Q: The target is prefoldin subunit 5-like, from Metazoa, with this sequence: MEIDLSTLSFPQLNSIKCQLDQEVQFLASSMSKLKAVQQKFVASKESVTKLSSDCSGKEVMIPLTSSMYVPGRFASSATKVLVDIGTGYFVEKTFDEACAYFDRKIEFLTKQLEEIQVPLIAKSKNRDAVANMIQIRVQQLAAAQAQLKGKN

The starting minibinder is: MSLSELAIKFLRRYHKNIKDLIIVEKGLESGEIEGYLVAFVSDDDGNMYKYMIVRLKNGKLKVIELDKDGNVVEVLNDEEVKKILS

This is the structural model for those sequences.
């Protein structure tokens, strides 16, 4: 059931707006942090993909110093990817397994972001509605005060 | 000890904190390089590092730090690398 904002006192409106401001800020900050984590997994996948793609039989010049390069050619053998799972324990993965791992992490974070976006939009709309009602009340008070002063 | 095991041991000693470490080892046919891998490191402060770690055919190791554009930032020769591993 929707609360009629016109029935709330000025202190009640301000209290609700303050709470909504805090909730919106918390959700927005949480989204920002999750987006940063997601971008790291995206970058990891891109880095691994770049090293694996288009490489078997490809000639490469490998820098051993800033001025010394030696030639090499990537073999057709499978790429081995080692990933630290956050405990100092490494898991060996094929290229496909590593990409699936990164995709799974990216997808999980996408779902988390979508779950946060829903309440963020709803609370932002409620916060805007409360802010508008406060502004209307301020304008009504100012008009009433100006009318009283206009009487000698 | 495999090159990947050496790389993990080296990087954990070289960096004080590591949030994520990814190692990509590829086969390389070369007149001078026996083993080749690339390591991607991120720390708790959000800094990201890229390393090329090679074992030469003479058994010597090199660790080469690259920037995001692939330019050489720093090179650690065999003596320096083995000191850290010891």
């Amino acid at each position: 059931m929707e609360i009629d904002l016109s029935t709330l006192s000025f202190p009640q409106l301000n209290s609700i707006k303050c709470q909504l401001d805090q909730e919106v800020q918390f959700l927005a900050s949480s989204m920002s942090k999750l987006k940063a984590v997601q971008q790291k997994f995206v970058a990891s996948k891109e880095s691994v993909t770049k090293l694996s793609s288009d490489c078997s039989g490809k000639e490469v010049m490998i820098p051993l110093t800033s001025s010394m390069y030696v030639p090499g050619r990537f073999a057709s053998s499978a790429t081995k990817v080692l990933v630290d799972i956050g405990t100092g324990y490494f898991v060996e993965k094929t290229f496909d397994e590593a990409c699936a791992y990164f995709d799974r992490k990216i997808e999980f974070l996408t779902k988390q972001l979508e779950e946060i976006q829903v309440p963020l939009i709803a609370k932002s709309k409620n916060r805007d509605a409360v802010a508008n009602m406060i502004q209307i009340r301020v304008q009504q008070l100012a008009a009433a005060q100006a009318q009283l002063k206009g009487k000698n | 000890m495999s090159l990947s095991e050496l790389a993990i041991k080296f990087l954990r000693r070289y960096h004080k904190n590591i949030k994520d470490l990814i190692i990509v080892e590829k086969g390389l046919e070369s007149g001078e390089i026996e083993g080749y891998l690339v390591a991607f490191v991120s720390d708790d402060d959000g800094n990201m590092y890229k390393y090329m770690i090679v074992r030469l055919k003479n058994g010597k190791l090199k660790v080469i730090e690259l920037d995001k554009d692939g330019n050489v930032v720093e090179v650690l020769n065999d003596e320096e690398v083995k000191k850290i591993l010891s």

A: Nothing here has been tested in an assay; all structures and effects on binding are computed.

Q: The first variant is L21V/E29Q. The binder's L21 touches target F90 and makes a backbone hydrogen bond with D84, while its E29 makes one with target R73. Would these substitutions strengthen predicted binding?

A: No, it is predicted to weaken sharply, and no reliable complex emerges. Valine may be too short to reach F90, but the two substitutions come together, so neither can be singled out.

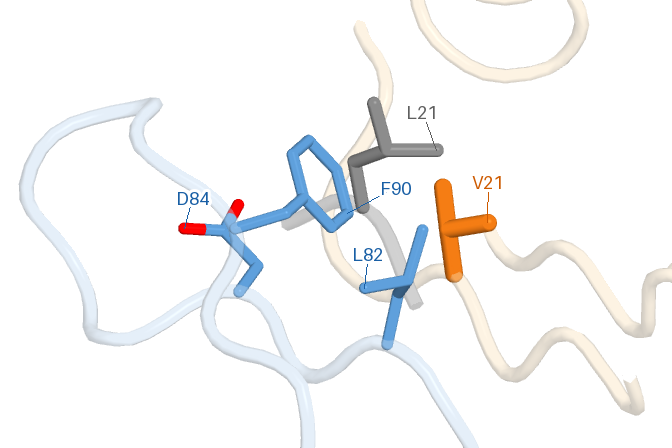
L21V beside target L82, D84 and F90, with the old side chain gray, the new one orange and the target's residues blue. Here and below, any dashes link polar atoms that lie close in one sampled model; only those that persist from model to model count as bonds in the text.

Q: The binder's loop residue S30 hydrogen-bonds to the backbone of target P71. How would you characterise the impact of S30I on the bound state?

A: The modelled bound state is greatly destabilised, and the binder's placement becomes uncertain. Isoleucine has no hydroxyl to offer that backbone, and its branched bulk may fit the loop poorly.

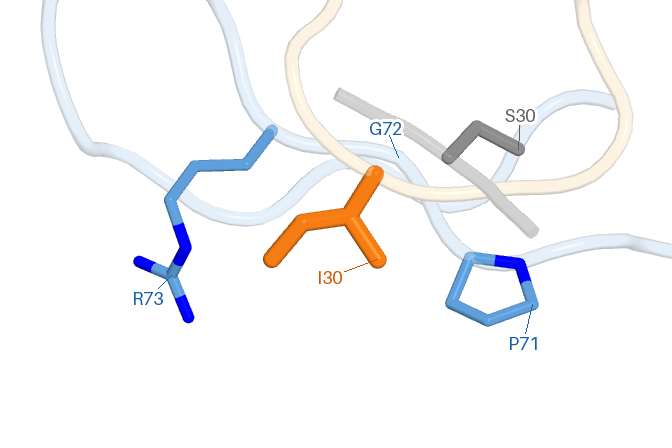
S30I with target P71, G72 and R73.

Q: In the same loop, L28 lies against target G72, R73 and F74. Does L28K improve binding, or is it a liability?

A: It is predicted to be a severe liability, leaving no trustworthy binding mode. Lysine probably puts a charge where a nonpolar side chain is sheltered beside F74.

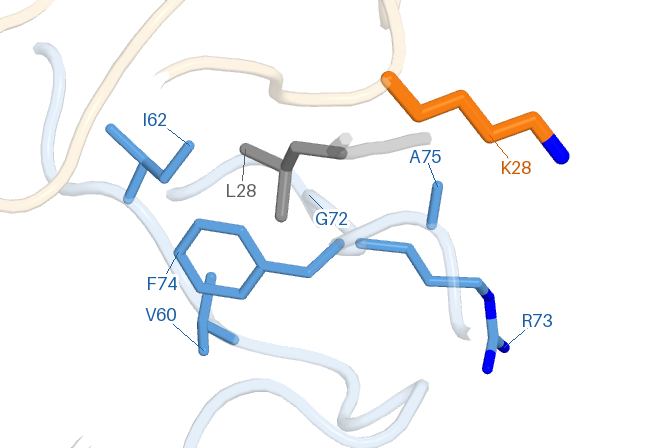
L28K among target V60, I62, G72, R73, F74 and A75.

Q: L28M/L56F changes that leucine again, along with the binder's L56, which only grazes target L64 from the third strand. Would binding get stronger?

A: No, it is expected to be far weaker, with no dependable arrangement of the chains. Methionine is nonpolar, so position 28 may need leucine's particular shape, though the larger ring at 56 could equally be responsible.

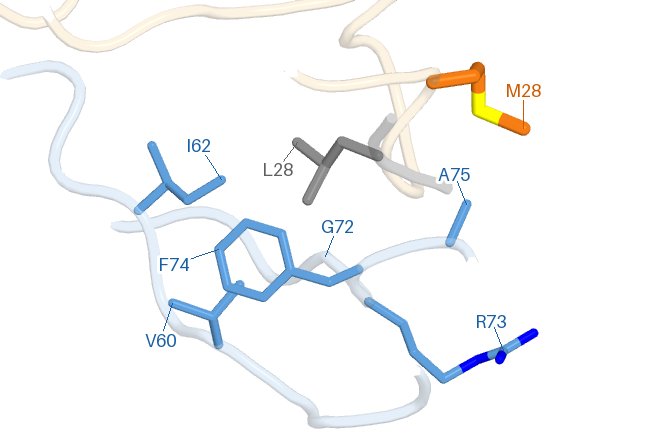
L28M, laid onto the earlier design's pose, with target V60, I62, G72, R73, F74 and A75.

Q: What does E29R do to the bound state? The binder's E29 holds target R73 backbone to backbone.

A: It strongly destabilises the predicted complex, which no longer settles into a clear pose. Arginine could make the same backbone bond, so that contact doesn't explain the loss. Perhaps a negative charge is useful near R73, which would also fit the earlier variant containing E29Q.

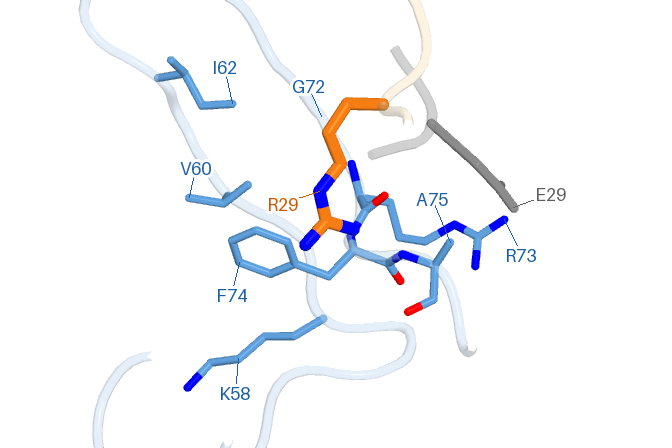
E29R, laid onto the earlier design's pose, with target K58, V60, I62, G72, R73, F74 and A75.

Q: Just after the binder's first strand, G27 shares a backbone hydrogen bond with target A75. Is G27F a help or a liability?

A: A major liability in the prediction, which cannot place the binder with confidence. A large aromatic ring may simply not fit where the loop runs so close to the target.

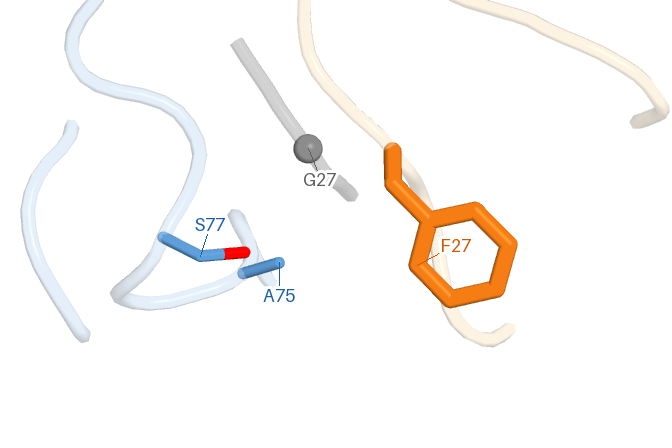
G27F next to target A75 and S77.

Q: G27D/S42F changes that glycine and also S42, on the binder's second strand, which has no steady contact with the target. Would this pair bind more strongly?

A: Yes, predicted binding gets stronger, and this variant becomes the running best. D27 keeps the backbone bond to A75, so glycine is not essential. F42 rests against K40 and S44 on a target helix, and the binder's L56 now meets target L64. The ring's added coverage is a plausible cause, but neither substitution is tested alone.

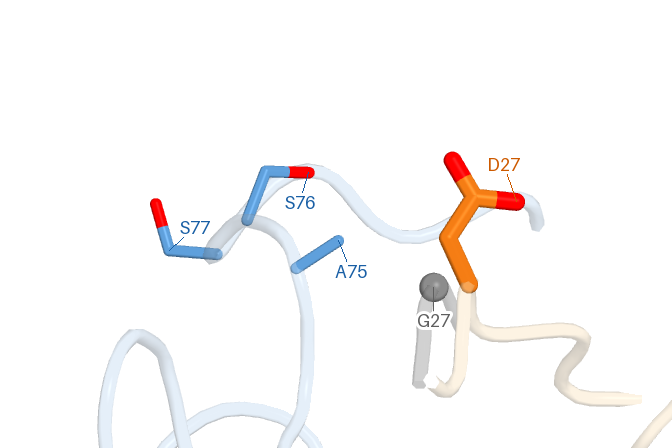
G27D with target A75, S76 and S77.

Q: With G27D/S42F carried forward, how does F42Y/M52W affect the bound state? F42 touches target K40 and S44, and the binder's M52, on its third strand, touches target I62 and P63.

A: The computed bound state is destabilised. Y42 stays on K40 and hydrogen-bonds to S44. W52 keeps I62 but loses P63, which the binder's I64 now touches. Rigid tryptophan may fit less well than flexible methionine, or the new hydroxyl may not repay the cost of shedding water.

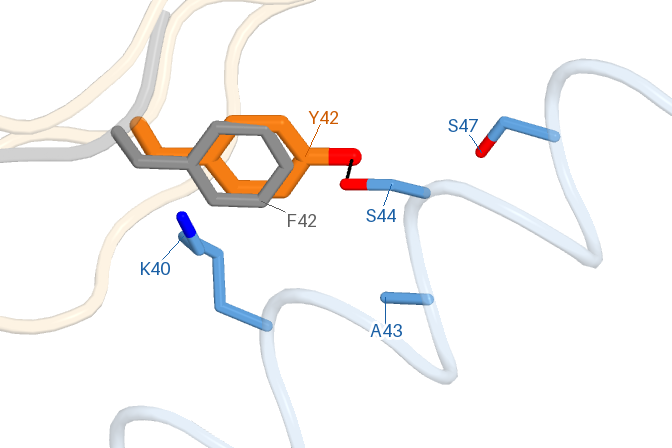
F42Y against target K40, A43, S44 and S47.

Q: At the end of the binder's first strand, K26 hydrogen-bonds to target T79 and the backbone of L51, and leans on F74. Is K26D an improvement or a liability?

A: It is a serious predicted liability, and no convincing complex forms. Lysine offers a long nonpolar stem with a hydrogen-bond donor at its tip. Aspartate has neither, so it probably cannot replace those interactions.

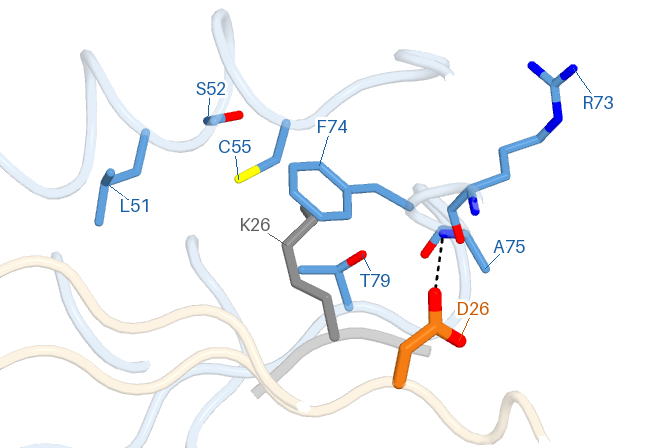
K26D with target L51, S52, C55, R73, F74, A75 and T79.

Q: The binder's loop residue E32 touches target V70, and its second-strand Y36 covers target I62 and F74. If it carried E32D/Y36K, would binding get stronger?

A: No, modelled binding falls steeply and the pose becomes unreliable. Trading an aromatic ring for a charge over two hydrophobic residues seems the likelier cause, though shortening E32 may contribute.

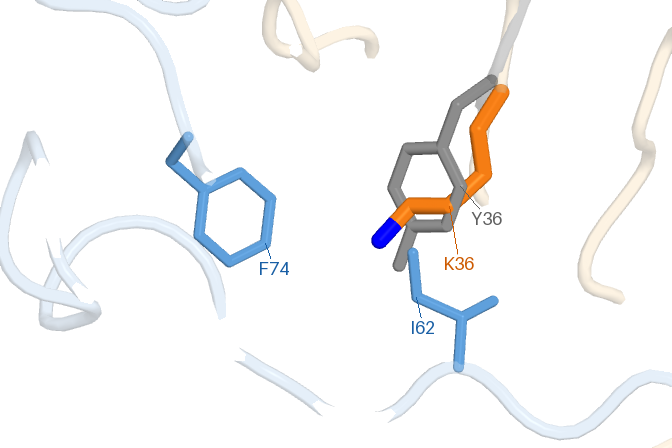
Y36K near target I62 and F74.

Q: I23, in the binder's first strand, meets target L82 through both a backbone hydrogen bond and its side chain. What is the impact of I23T on the bound state?

A: It is predicted to be much less stable. T23 retains the backbone bond but loses the side-chain contact. Threonine suits a strand well, so the result suggests that strand pairing needs hydrophobic packing to support it.

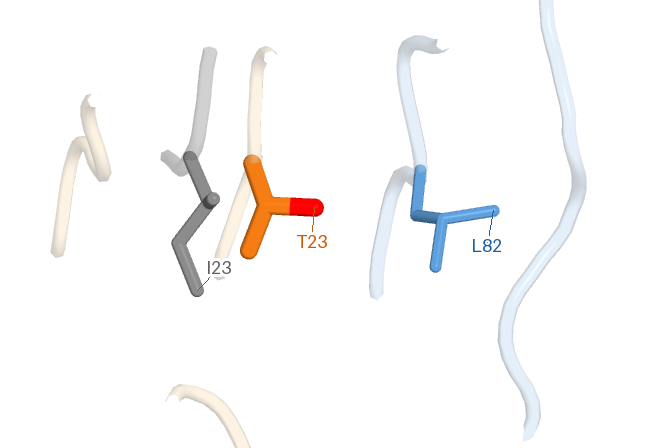
I23T beside target L82.

Q: Does E29Q/F40Y help binding or hurt it? E29 has its backbone bond to target R73, and the binder's F40, on the second strand, sits on target S47 and L51.

A: It hurts predicted binding badly, and the binder shifts. Q29 has no steady contact, and Y40 keeps only L51. The binder's K19 picks up target A43 and its D20 picks up S47, but its R12, I22 and V24 lose their holds on target G88, F102 and L51, respectively. Either the added hydroxyl or the lost charge could drive the movement.

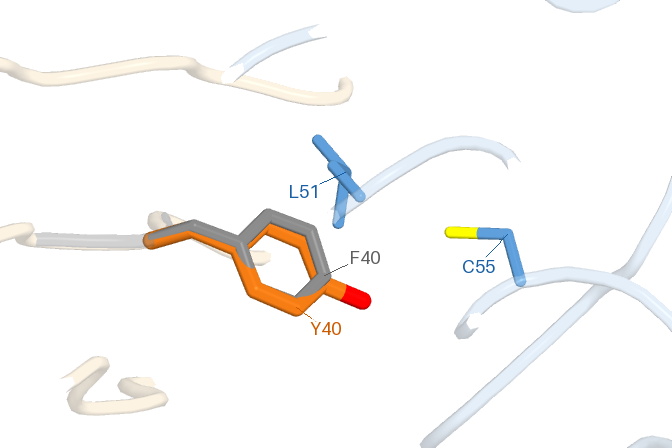
F40Y with target L51 and C55, the old binder laid onto the new pose.

Q: Would E32Y, at the binder's loop position touching target V70, make binding stronger?

A: No, predicted binding stays about the same, and the running best keeps E32. Tyrosine reaches P71 as well as V70. This may be an exposed edge, where extra contact adds little.

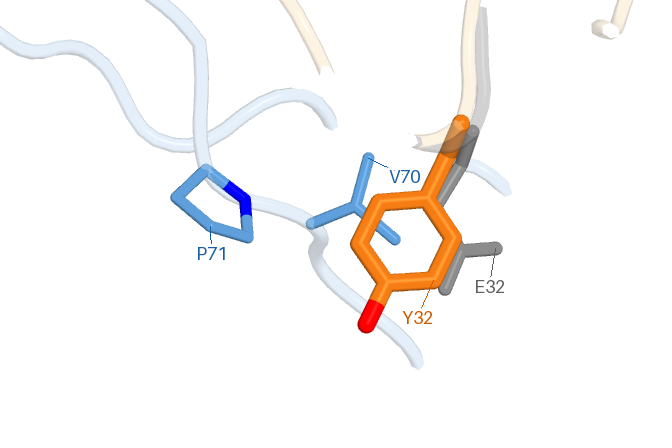
E32Y with target V70 and P71.

Q: How does I23W/F42V affect the bound state? The binder's I23 pairs with and presses against target L82, and its F42 touches target K40 and S44.

A: The modelled state is heavily destabilised, with no credible pose. Tryptophan may crowd the paired strands, while valine would cover less of the helix than phenylalanine. Their separate effects are unknown.

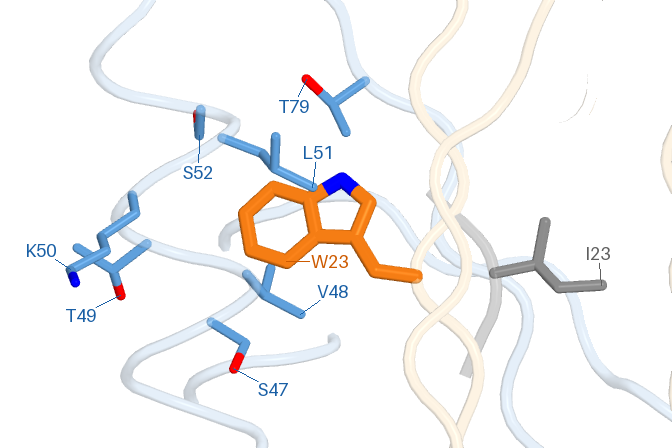
I23W, laid onto the earlier design's pose, with target S47, V48, T49, K50, L51, S52 and T79.

Q: The binder's first-strand D20 rests against target K40 and forms a salt bridge with it, but also lies near the like-charged D84. Is D20L/F42I, which also replaces the ring on K40 and S44, a gain or a liability?

A: A large liability, according to the prediction. L20 contacts target I85 and F102, and I42 also contacts F102, so both have left K40. The binder's R12 gains a salt bridge with D84, but its I23 loses side-chain contact with L82. The new hydrophobic contacts apparently cannot make up for the lost hold on the helix.

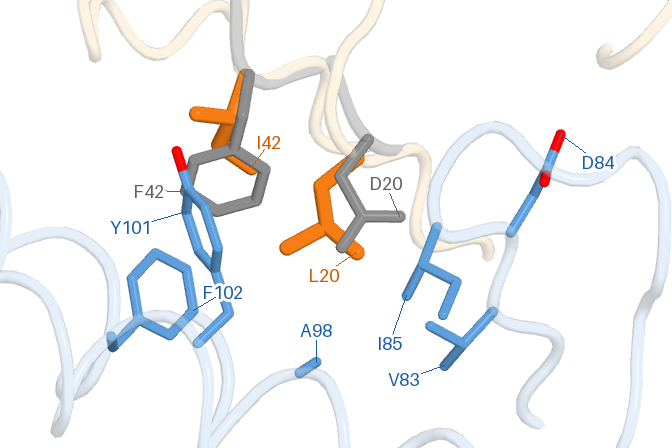
D20L/F42I with target V83, D84, I85, A98, Y101 and F102, the old binder laid onto the new pose.

Q: In the running best, the binder's L21 touches target F90. Would L21M strengthen binding?

A: Yes, it is predicted to, and this variant is the new running best. M21 still meets F90, and the neighbouring binder residue I22 gains contact with target V83. A flexible, unbranched side chain may let the strand settle more snugly, which would fit the poor showing of the variant with short, branched valine here.

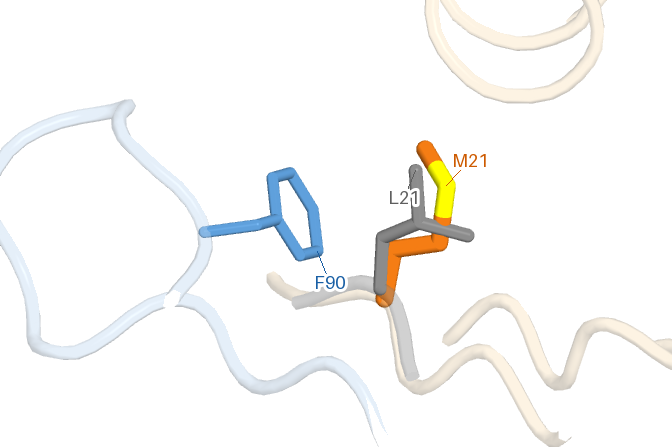
L21M against target F90.

Q: On top of G27D/S42F and L21M, what does D20M do to the bound state? D20 still bridges to target K40 and lies close to D84.

A: It greatly destabilises the computed complex and moves the binder. M20 contacts target S44, V48, V81 and F102, while the binder's I22 loses V83 and F102. On the binder's helix, I8 moves from target F90 to L82, R12 meets F90, and S4 hydrogen-bonds to K80. As with leucine, a greasy side chain at 20 seems to seek other partners, suggesting that the salt bridge helps keep the strand in position.

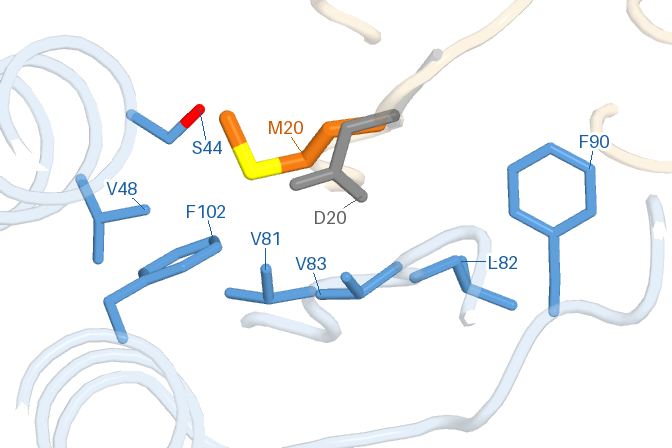
D20M with target S44, V48, V81, L82, V83, F90 and F102, the old binder laid onto the new pose.

Q: The binder's V24, also in the first strand, touches target L51. Does V24N improve binding, or is it a liability?

A: It is predicted to be a severe liability, with no well-defined complex. Asparagine sets a polar amide against leucine and favours strands less than valine does, and both could matter.

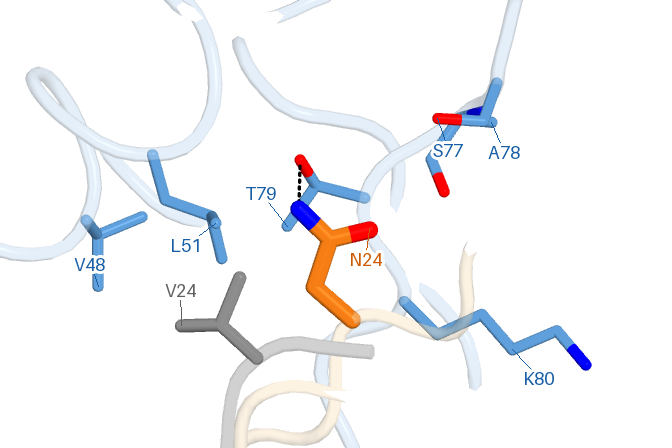
V24N with target V48, L51, S77, A78, T79 and K80.

Q: Which design is best overall?

A: The one carrying L21M/G27D/S42F. It has a confidently modelled interface and is predicted to bind far better than the start. Its sequence is: MSLSELAIKFLRRYHKNIKDMIIVEKDLESGEIEGYLVAFVFDDDGNMYKYMIVRLKNGKLKVIELDKDGNVVEVLNDEEVKKILS

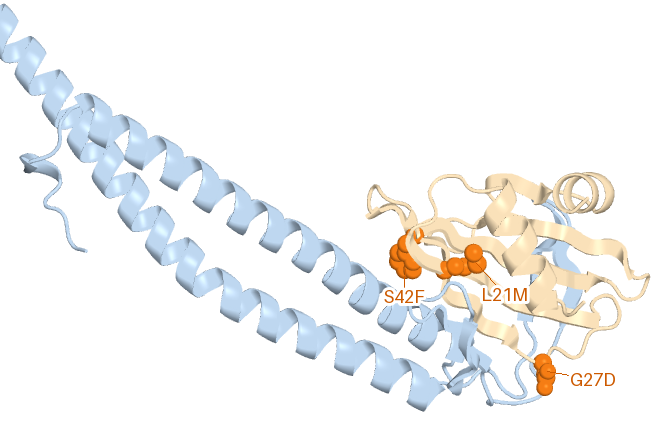
The whole final complex, with the target pale blue, the binder pale orange and the side chains that differ from the start as orange spheres.

Q: What does this target want from a binder?

A: The predictions favor an extended strand and loop that follow the target's backbone. Binder positions 23, 25, 27 and 29 pair with target L82, K80, A75 and R73, and S30 bonds to the backbone of P71.

They favor well-fitted hydrophobic side chains around those bonds: methionine at 21 on target F90, I22 on V83 and F102, I23 on L82, V24 and F40 on L51, and L28 and Y36 on I62 and F74. Phenylalanine at 42, over target K40, A43 and S44, also looks useful, though it arrives together with D27. Other binder contacts, such as I8 on F90 and V72 on P63, T65 and S66, are never varied.

The preferred polar residues are specific: aspartate at 20 for target K40, a long lysine at 26 for T79 and the L51 backbone, glutamate at 29 and a small serine at 30. Position 32 accepts either glutamate or tyrosine.

The predictions argue against polar or charged replacements at 23, 24, 28 and probably 36, an acid at 26, a positive charge at 29, and hydrophobic replacements at 20 or 30. Large rings look unsuitable at 27 and perhaps 23 and 52. Added hydrophobic contact appears to pay only when the strand and loop stay in place.